Side-chain preferences of a nanobody directed at ribosomal protein bL21

The surface that the nanobody covers on bL21, a protein of the bacterial large ribosomal subunit, has two parts: a group of strands mixing hydrophobic and polar side chains, and an adjoining loop. All structures and changes in binding described here are computational predictions, not experimental observations.

The target sequence is: MYAVINFKGHQYKVKEGDKFVVNRLETEEGKNLTVKEVLMTFDEAETDIKVGHPFVEGGKVELKVLSHRLGDKIRVFKMKAKKRYMRNKGHRQNETVVEVVKIG

The starting nanobody is: EVQLVESGGGLVQAGESLRLSCAASGSISDYKYMGWYRQPPGKQREGVAAIVILDFIVYAESVKGRFAISKANAKNTVYLQMNSLRPEDTAVYYCKVIIGYDEYWGQGTQVTVSS

Predicted starting complex, target first:
């Protein structure tokens, strides 16, 4: 079974067992959290499709927090109005890895 | 009411390609689901590929990397590009669209892949 969820301002297509990365959460490693903003659910055979109004009634996705980490280094370019030089600045986003434990 | 008409089916040899089209008689700009199903001989209808809300795309495992679904809103049309066709892809292919909460099906187009 798949779901399309809205979580912390982002949308994800997920199925049970999926792991994905989000911005750092307050939830401790090993703890679960429930997402109720479920936009759509459907099975792998696509025979049972539920569409939300805007959210599927009774729809939920249970996530497990697997770890908290710093993400890959990304470049942040700053430009001045009368450009003298481009500044290459490293940045790492605080991240949380979650696992989809259950849909429904 | 929206009517869906599939086209582009036919008889081809294994390894060849076909492109299926599904033309809608009305606007598909507010779709929730646009997808392709197939019914192999003697088997139940199964999902093949879909564009779901927010343009997320889903493929059946058996067609990943070989088939590509796309759409043209200006033409109210959904496409299925089928590459590297195999005899097991032989089926009647159906288009399905969900607009609002109404489900629409096409009549189907036959695809036959000979070895």
């Amino acid at each position: 079974m798949y779901a399309v969820i809205n979580f912390k301002g982002h949308q994800y297509k997920v199925k049970e067992g999926d792991k994905f990365v989000v911005n750092r959460l307050e939830t401790e490693e090993g703890k679960n959290l429930t997402v109720k903003e479920v936009l759509m659910t459907f099975d792998e055979a696509e025979t049972d499709i539920k569409v939300g109004h805007p959210f599927v009634e009774g729809g939920k996705v249970e996530l497990k927090v697997l770890s908290h980490r710093l993400g890959d280094k990304i470049r942040v370019f700053k430009m001045k109005a009368k450009k003298r030089y481009m500044r290459n600045k490293g940045h790492r986003q605080n991240e949380t890895v979650v696992e989809v434990v259950k849909i429904g | 009411e929206v009517q869906l008409v599939e086209s582009g089916g036919g008889l081809v040899q294994a390894g060849e390609s076909l492109r299926l089209s599904c033309a809608a008689s009305g606007s598909i700009s507010d779709y929730k689901y646009m997808g392709w199903y197939r019914q192999p001989p003697g088997k139940q209808r199964e999902g093949v590929a879909a564009i779901v809300i927010l343009d997320f795309i889903v493929y059946a495992e058996s067609v990943k990397g070989r088939f590509a679904i796309s759409k043209a809103n200006a033409k109210n049309t959904v496409y299925l590009q089928m590459n590297s066709l195999r005899p097991e892809d032989t089926a009647v292919y159906y288009c399905k669209v969900i607009i609002g909460y109404d489900e629409y099906w096409g009549q189907g187009t036959q695809v036959t892949v000979s070895s």

Residues are numbered sequentially along each chain, not by an antibody scheme. Initially, the binder's CDR2 lies across target strand residues V4, Q11, Y12, K13, L39, M40 and F42. CDR3 meets the target's loop at I49, V51 and H53, while CDR1 bridges the two parts. Each step alters the incumbent, the best design so far.

In step 1, Y33W yields a binder predicted to grip the target more firmly than the starting design does. The CDR1 tyrosine lies against target M40, E46 and I49 and hydrogen-bonds to E46. Tryptophan gives up that bond but keeps these neighbours and adds target F42, suggesting that broader hydrophobic cover outweighs the polar contact. The variant becomes the incumbent.

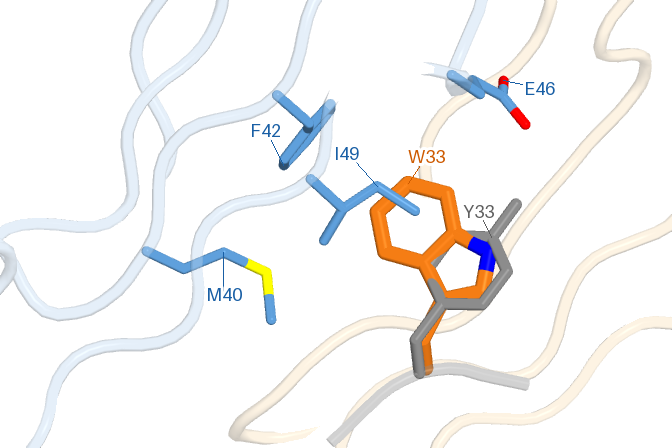
Y33W is shown with the old side chain in gray, the new one in orange, and target M40, F42, E46 and I49 in blue. These views use one predicted model apiece and draw its polar contacts as dashes; the discussion ignores those that don't recur across predictions.

For the V58L/Y101M variant of step 2, the predicted strength of binding shrinks. At CDR2 position 58, leucine retains target F42 but trades Y2 for K13 and E46. In CDR3, methionine still meets target H53 but lacks the tyrosine's hydrogen bond to it and its contact with V51. Either substitution could be responsible, and neither is kept.

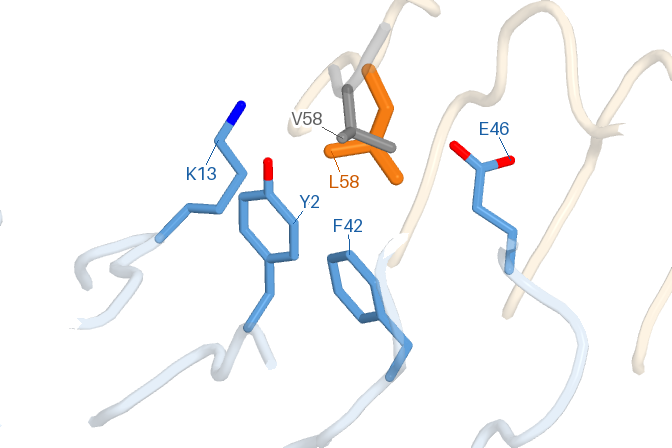
V58L is shown beside target Y2, K13, F42 and E46.

With F56G in place at step 3, the modelled target is engaged far worse than by the incumbent. This CDR2 phenylalanine spans target V4, Q11, Y12 and K13, whereas the glycine variant cannot be placed reliably. Removing the ring probably uncovers the nonpolar parts of these residues and may also loosen CDR2.

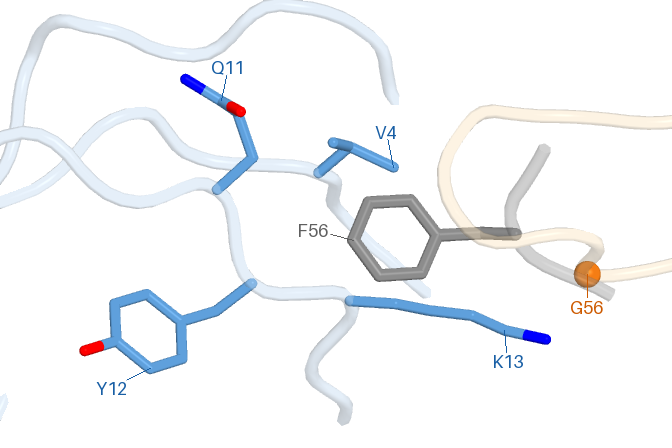
F56G is shown against target V4, Q11, Y12 and K13.

Carrying L54R in step 4, the binder is expected to attach with about equal firmness. The CDR2 leucine contacts target Q11, and arginine reaches L39 as well. Any benefit from its long aliphatic stem may be offset by bringing a charge near a hydrophobic residue. The incumbent stands.

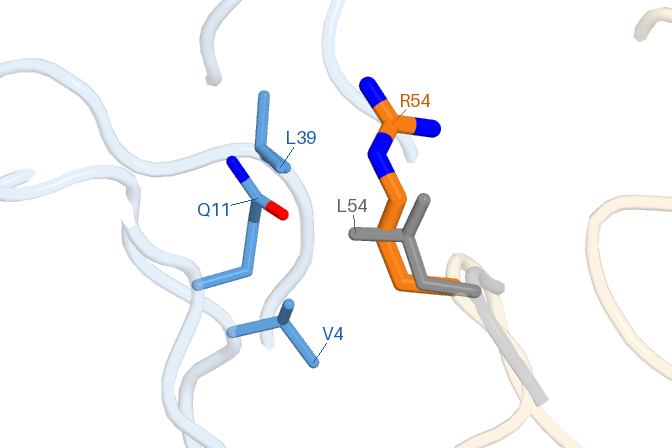
L54R appears with target V4, Q11 and L39.

Once L54D/Y101F is in the sequence, at step 5, computed affinity is far lower. In the incumbent, binder L54 meets target Q11, and binder Y101 rests on target V51 and H53, hydrogen-bonding to the latter. The variant has no dependable bound structure. A short, charged aspartate and the loss of the tyrosine hydroxyl are both plausible costs, but they cannot be separated.

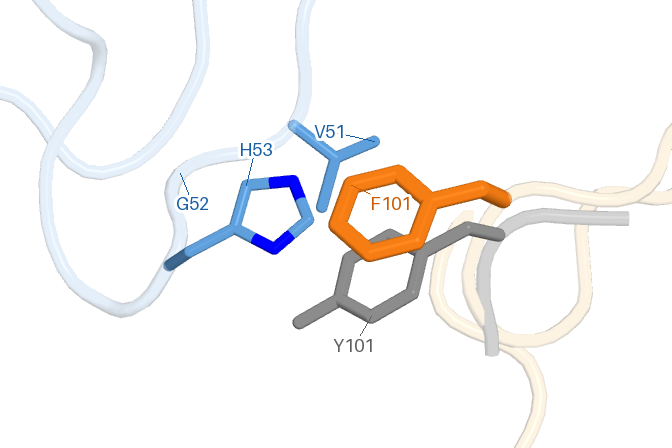
Y101F is overlaid on the earlier design's pose, with target V51, G52 and H53.

According to the model, F56W in step 6 probably lowers affinity a great deal. Phenylalanine's seat on target V4, Q11, Y12 and K13 gives way to an uncertain placement of the binder. Since a larger ring fares badly, as does no ring, the site seems to demand a particular size and shape.

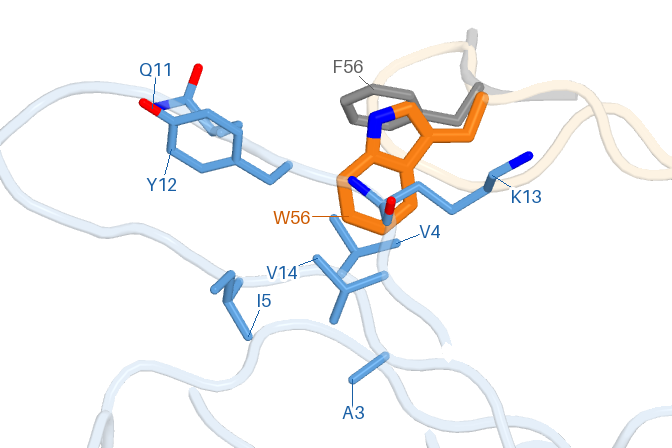
F56W is overlaid on the earlier design's pose, among target residues including V4, Q11, Y12 and K13.

In step 7, L54F gives a binder with a firmer predicted grip than the incumbent's. Phenylalanine keeps target Q11 and adds L39, although elsewhere binder Y101 loses its hydrogen bond to target H53. Arginine reaches the same residues without benefit, so the gain plausibly comes from covering them with an uncharged, flat ring. L54F is carried forward with Y33W.

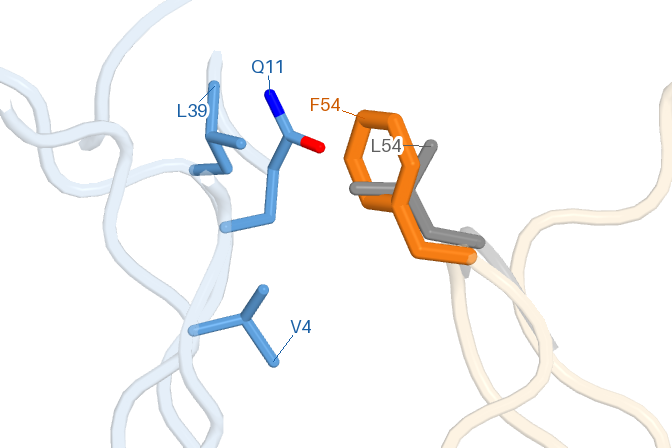
L54F is shown beside target V4, Q11 and L39.

For I57N/Y101R, in step 8, the computed strength of binding persists at about the same level. CDR2 position 57 hydrogen-bonds to target K13 through its backbone, which asparagine does just as isoleucine does. Arginine at 101 keeps target H53 but drops V51. The pair seems tolerated, though opposing effects could cancel, and it is not adopted.

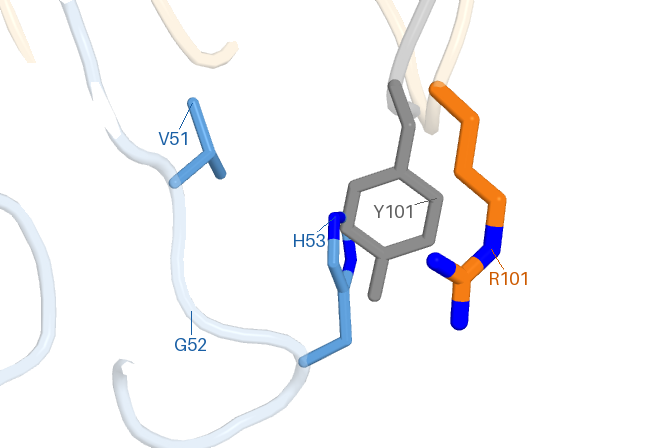
Y101R appears with target V51, G52 and H53.

With F54N at step 9, predicted engagement of the target is much poorer than the incumbent's. Where phenylalanine covers target Q11 and L39, asparagine only grazes Q11. A short polar side chain apparently cannot supply the nonpolar surface offered by phenylalanine, leucine or the stem of arginine.

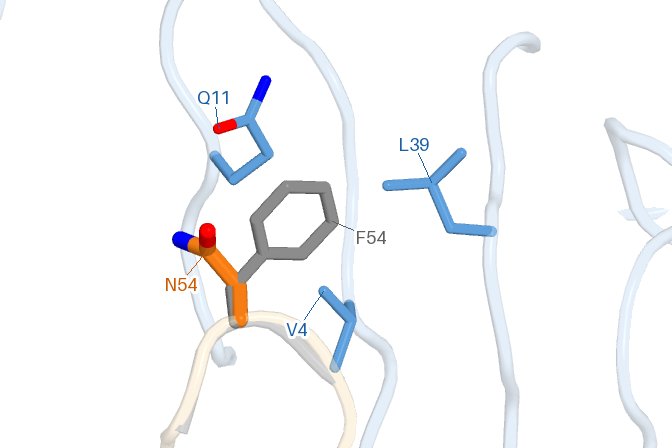
F54N is shown against target V4, Q11 and L39.

Bearing A50L/F54L in step 10, the binder is expected to attach far less firmly. In the incumbent's CDR2, A50 just brushes target E46 and F54 covers target Q11 and L39; the variant cannot be positioned with confidence. F54L undoes an earlier gain, but the step 1 design has a defined interface and differs from this variant only at position 50. Leucine there is therefore the likely disruption, perhaps through crowding.

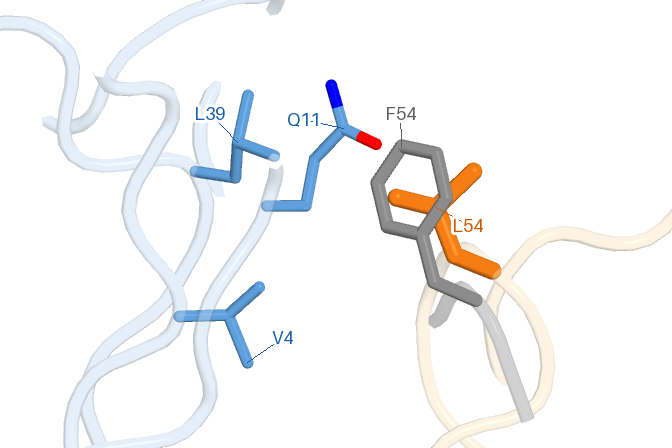
F54L is drawn with target V4, Q11 and L39.

Once V52I/Y101R is introduced at step 11, predicted affinity is higher. In CDR2, the incumbent's valine contacts target F42, and the slightly larger isoleucine spans both M40 and F42. Arginine at 101 again keeps target H53 and loses V51. Its neutral showing alongside I57N hints that fuller hydrophobic packing at 52 drives the gain, but neither substitution is tested alone. Both enter the incumbent.

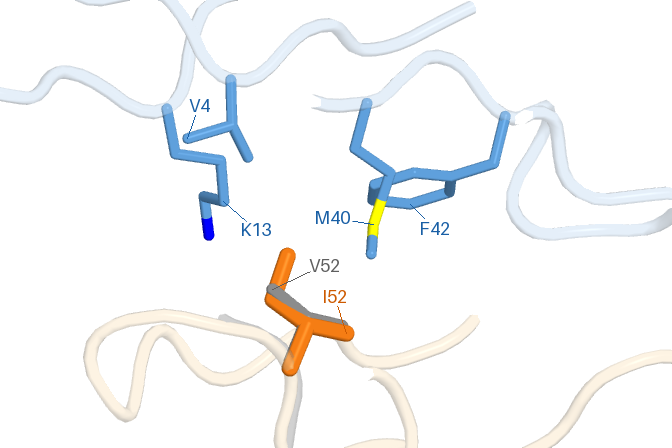
V52I is shown among target V4, K13, M40 and F42.

The model indicates that K96P/G100V, in step 12, probably reduces affinity sharply. In the incumbent's CDR3, K96 hydrogen-bonds to the backbone of target T47, and G100 skims target H53. No trustworthy complex emerges for the variant. Proline cannot donate that bond, and both substitutions restrict the backbone, so either could distort CDR3.

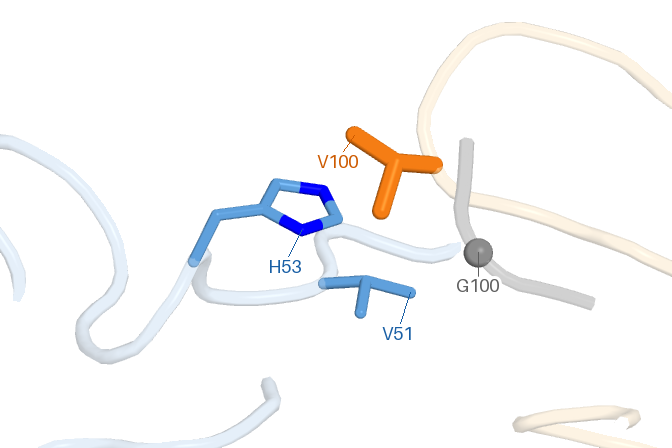
G100V is overlaid on the earlier design's pose, with target V51 and H53.

In step 13, F56T produces a binder predicted to grip far less firmly than the incumbent. The ring's contacts with target V4, Q11, Y12 and K13 give way to no well-defined arrangement. Small, branched threonine presumably cannot span this patch, in keeping with a need for phenylalanine's shape.

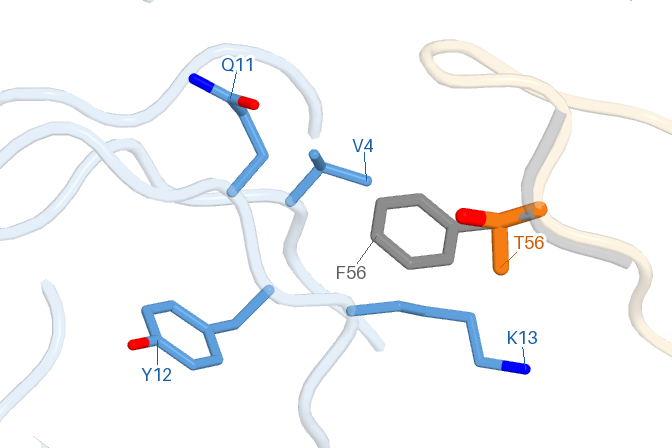
F56T is overlaid on the earlier design's pose, with target V4, Q11, Y12 and K13.

For the I52P/I98M variant of step 14, modelled binding strength falls steeply. Binder I52 sits on target M40 and F42, and I98 of CDR3 on target I49 and V51, but their replacements cannot be located reliably. Proline may deform CDR2, and flexible methionine may fit the target's loop less snugly; their shares of the loss are unknown.

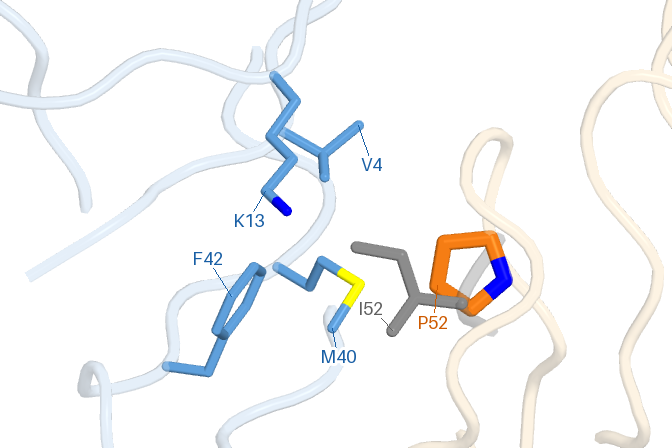
I52P appears with target V4, K13, M40 and F42.

With R101P in place at step 15, the target is predicted to be engaged less well than by the incumbent. Arginine lies against target H53, which proline hardly reaches. The shorter side chain, perhaps together with a stiffer CDR3, may account for the decline.

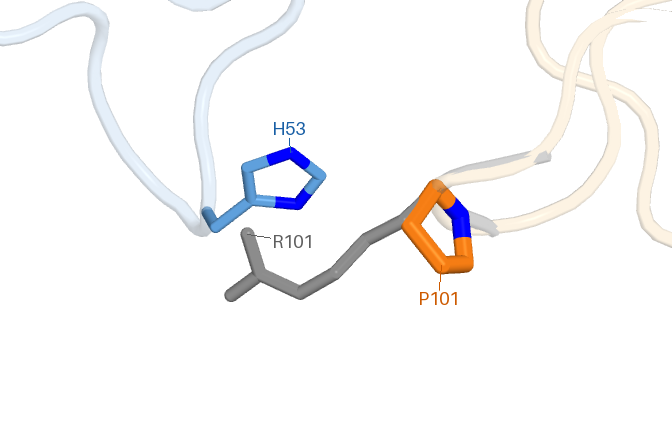
R101P is shown beside target H53.

Carrying K96L in step 16, the binder is expected to hold on much more weakly. Lysine's amino group hydrogen-bonds to the backbone of target T47. Leucine has no such donor, and the variant's position on the target is unresolved. This lone substitution points to the lysine as an anchor for the target's loop.

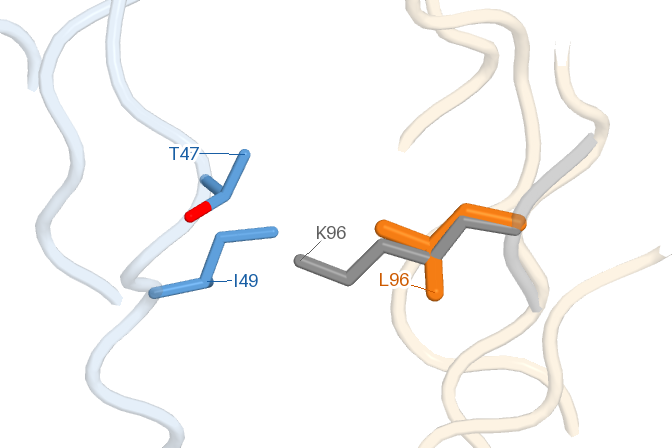
K96L is overlaid on the earlier design's pose, with target T47 and I49.

Once W33V/K96M is present, at step 17, computed affinity is much lower. The incumbent's tryptophan contacts target F42 and I49, whereas valine meets M40 and I49. Methionine at 96 forfeits the bond to target T47 and makes only glancing contact with I49. Both losses agree with earlier steps, though neither is isolated here, and the incumbent stands.

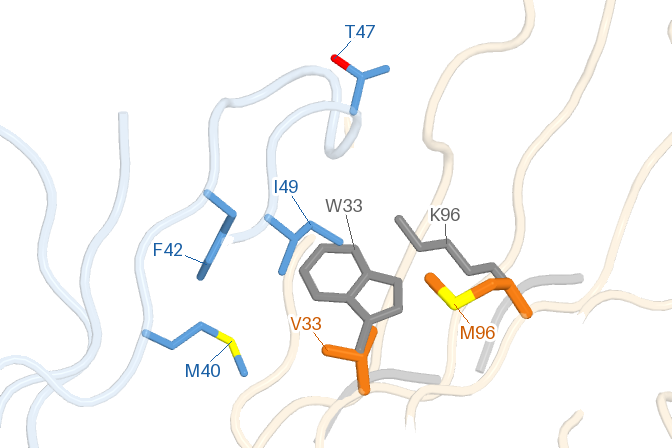
W33V/K96M is shown with target M40, F42, T47 and I49.

The best design overall is that of step 11, which carries Y33W/V52I/L54F/Y101R. It is predicted to bind far better than the starting nanobody, and its interface is modelled with confidence.

Its sequence is: EVQLVESGGGLVQAGESLRLSCAASGSISDYKWMGWYRQPPGKQREGVAAIIIFDFIVYAESVKGRFAISKANAKNTVYLQMNSLRPEDTAVYYCKVIIGRDEYWGQGTQVTVSS

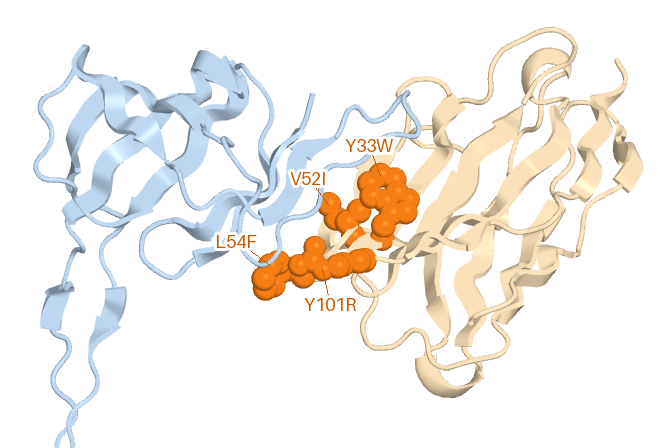
The whole final complex is shown with the target in pale blue, the binder in pale orange, and side chains that differ from the start as orange spheres.

On the target's strands, the predictions favor well-fitted hydrophobic cover. This means binder F56 across target V4, Q11, Y12 and K13, binder F54 over target Q11 and L39, and binder W33 bridging target F42 and the loop's I49. Isoleucine at 52 probably suits target M40 and F42, although it is tested only in a pair. Binder I53 also covers the strands, but is never varied.

At the target's loop, the predictions favor lysine at binder position 96, hydrogen-bonded to the backbone of target T47, with binder I98 retained over target I49 and V51. Position 101 appears to accept either tyrosine or arginine against target H53. The predictions disfavor glycine, threonine or tryptophan at 56, short polar side chains at 54, leucine's bulk at 50, nonpolar replacements at 96, and proline at 101 and possibly elsewhere in the binding loops.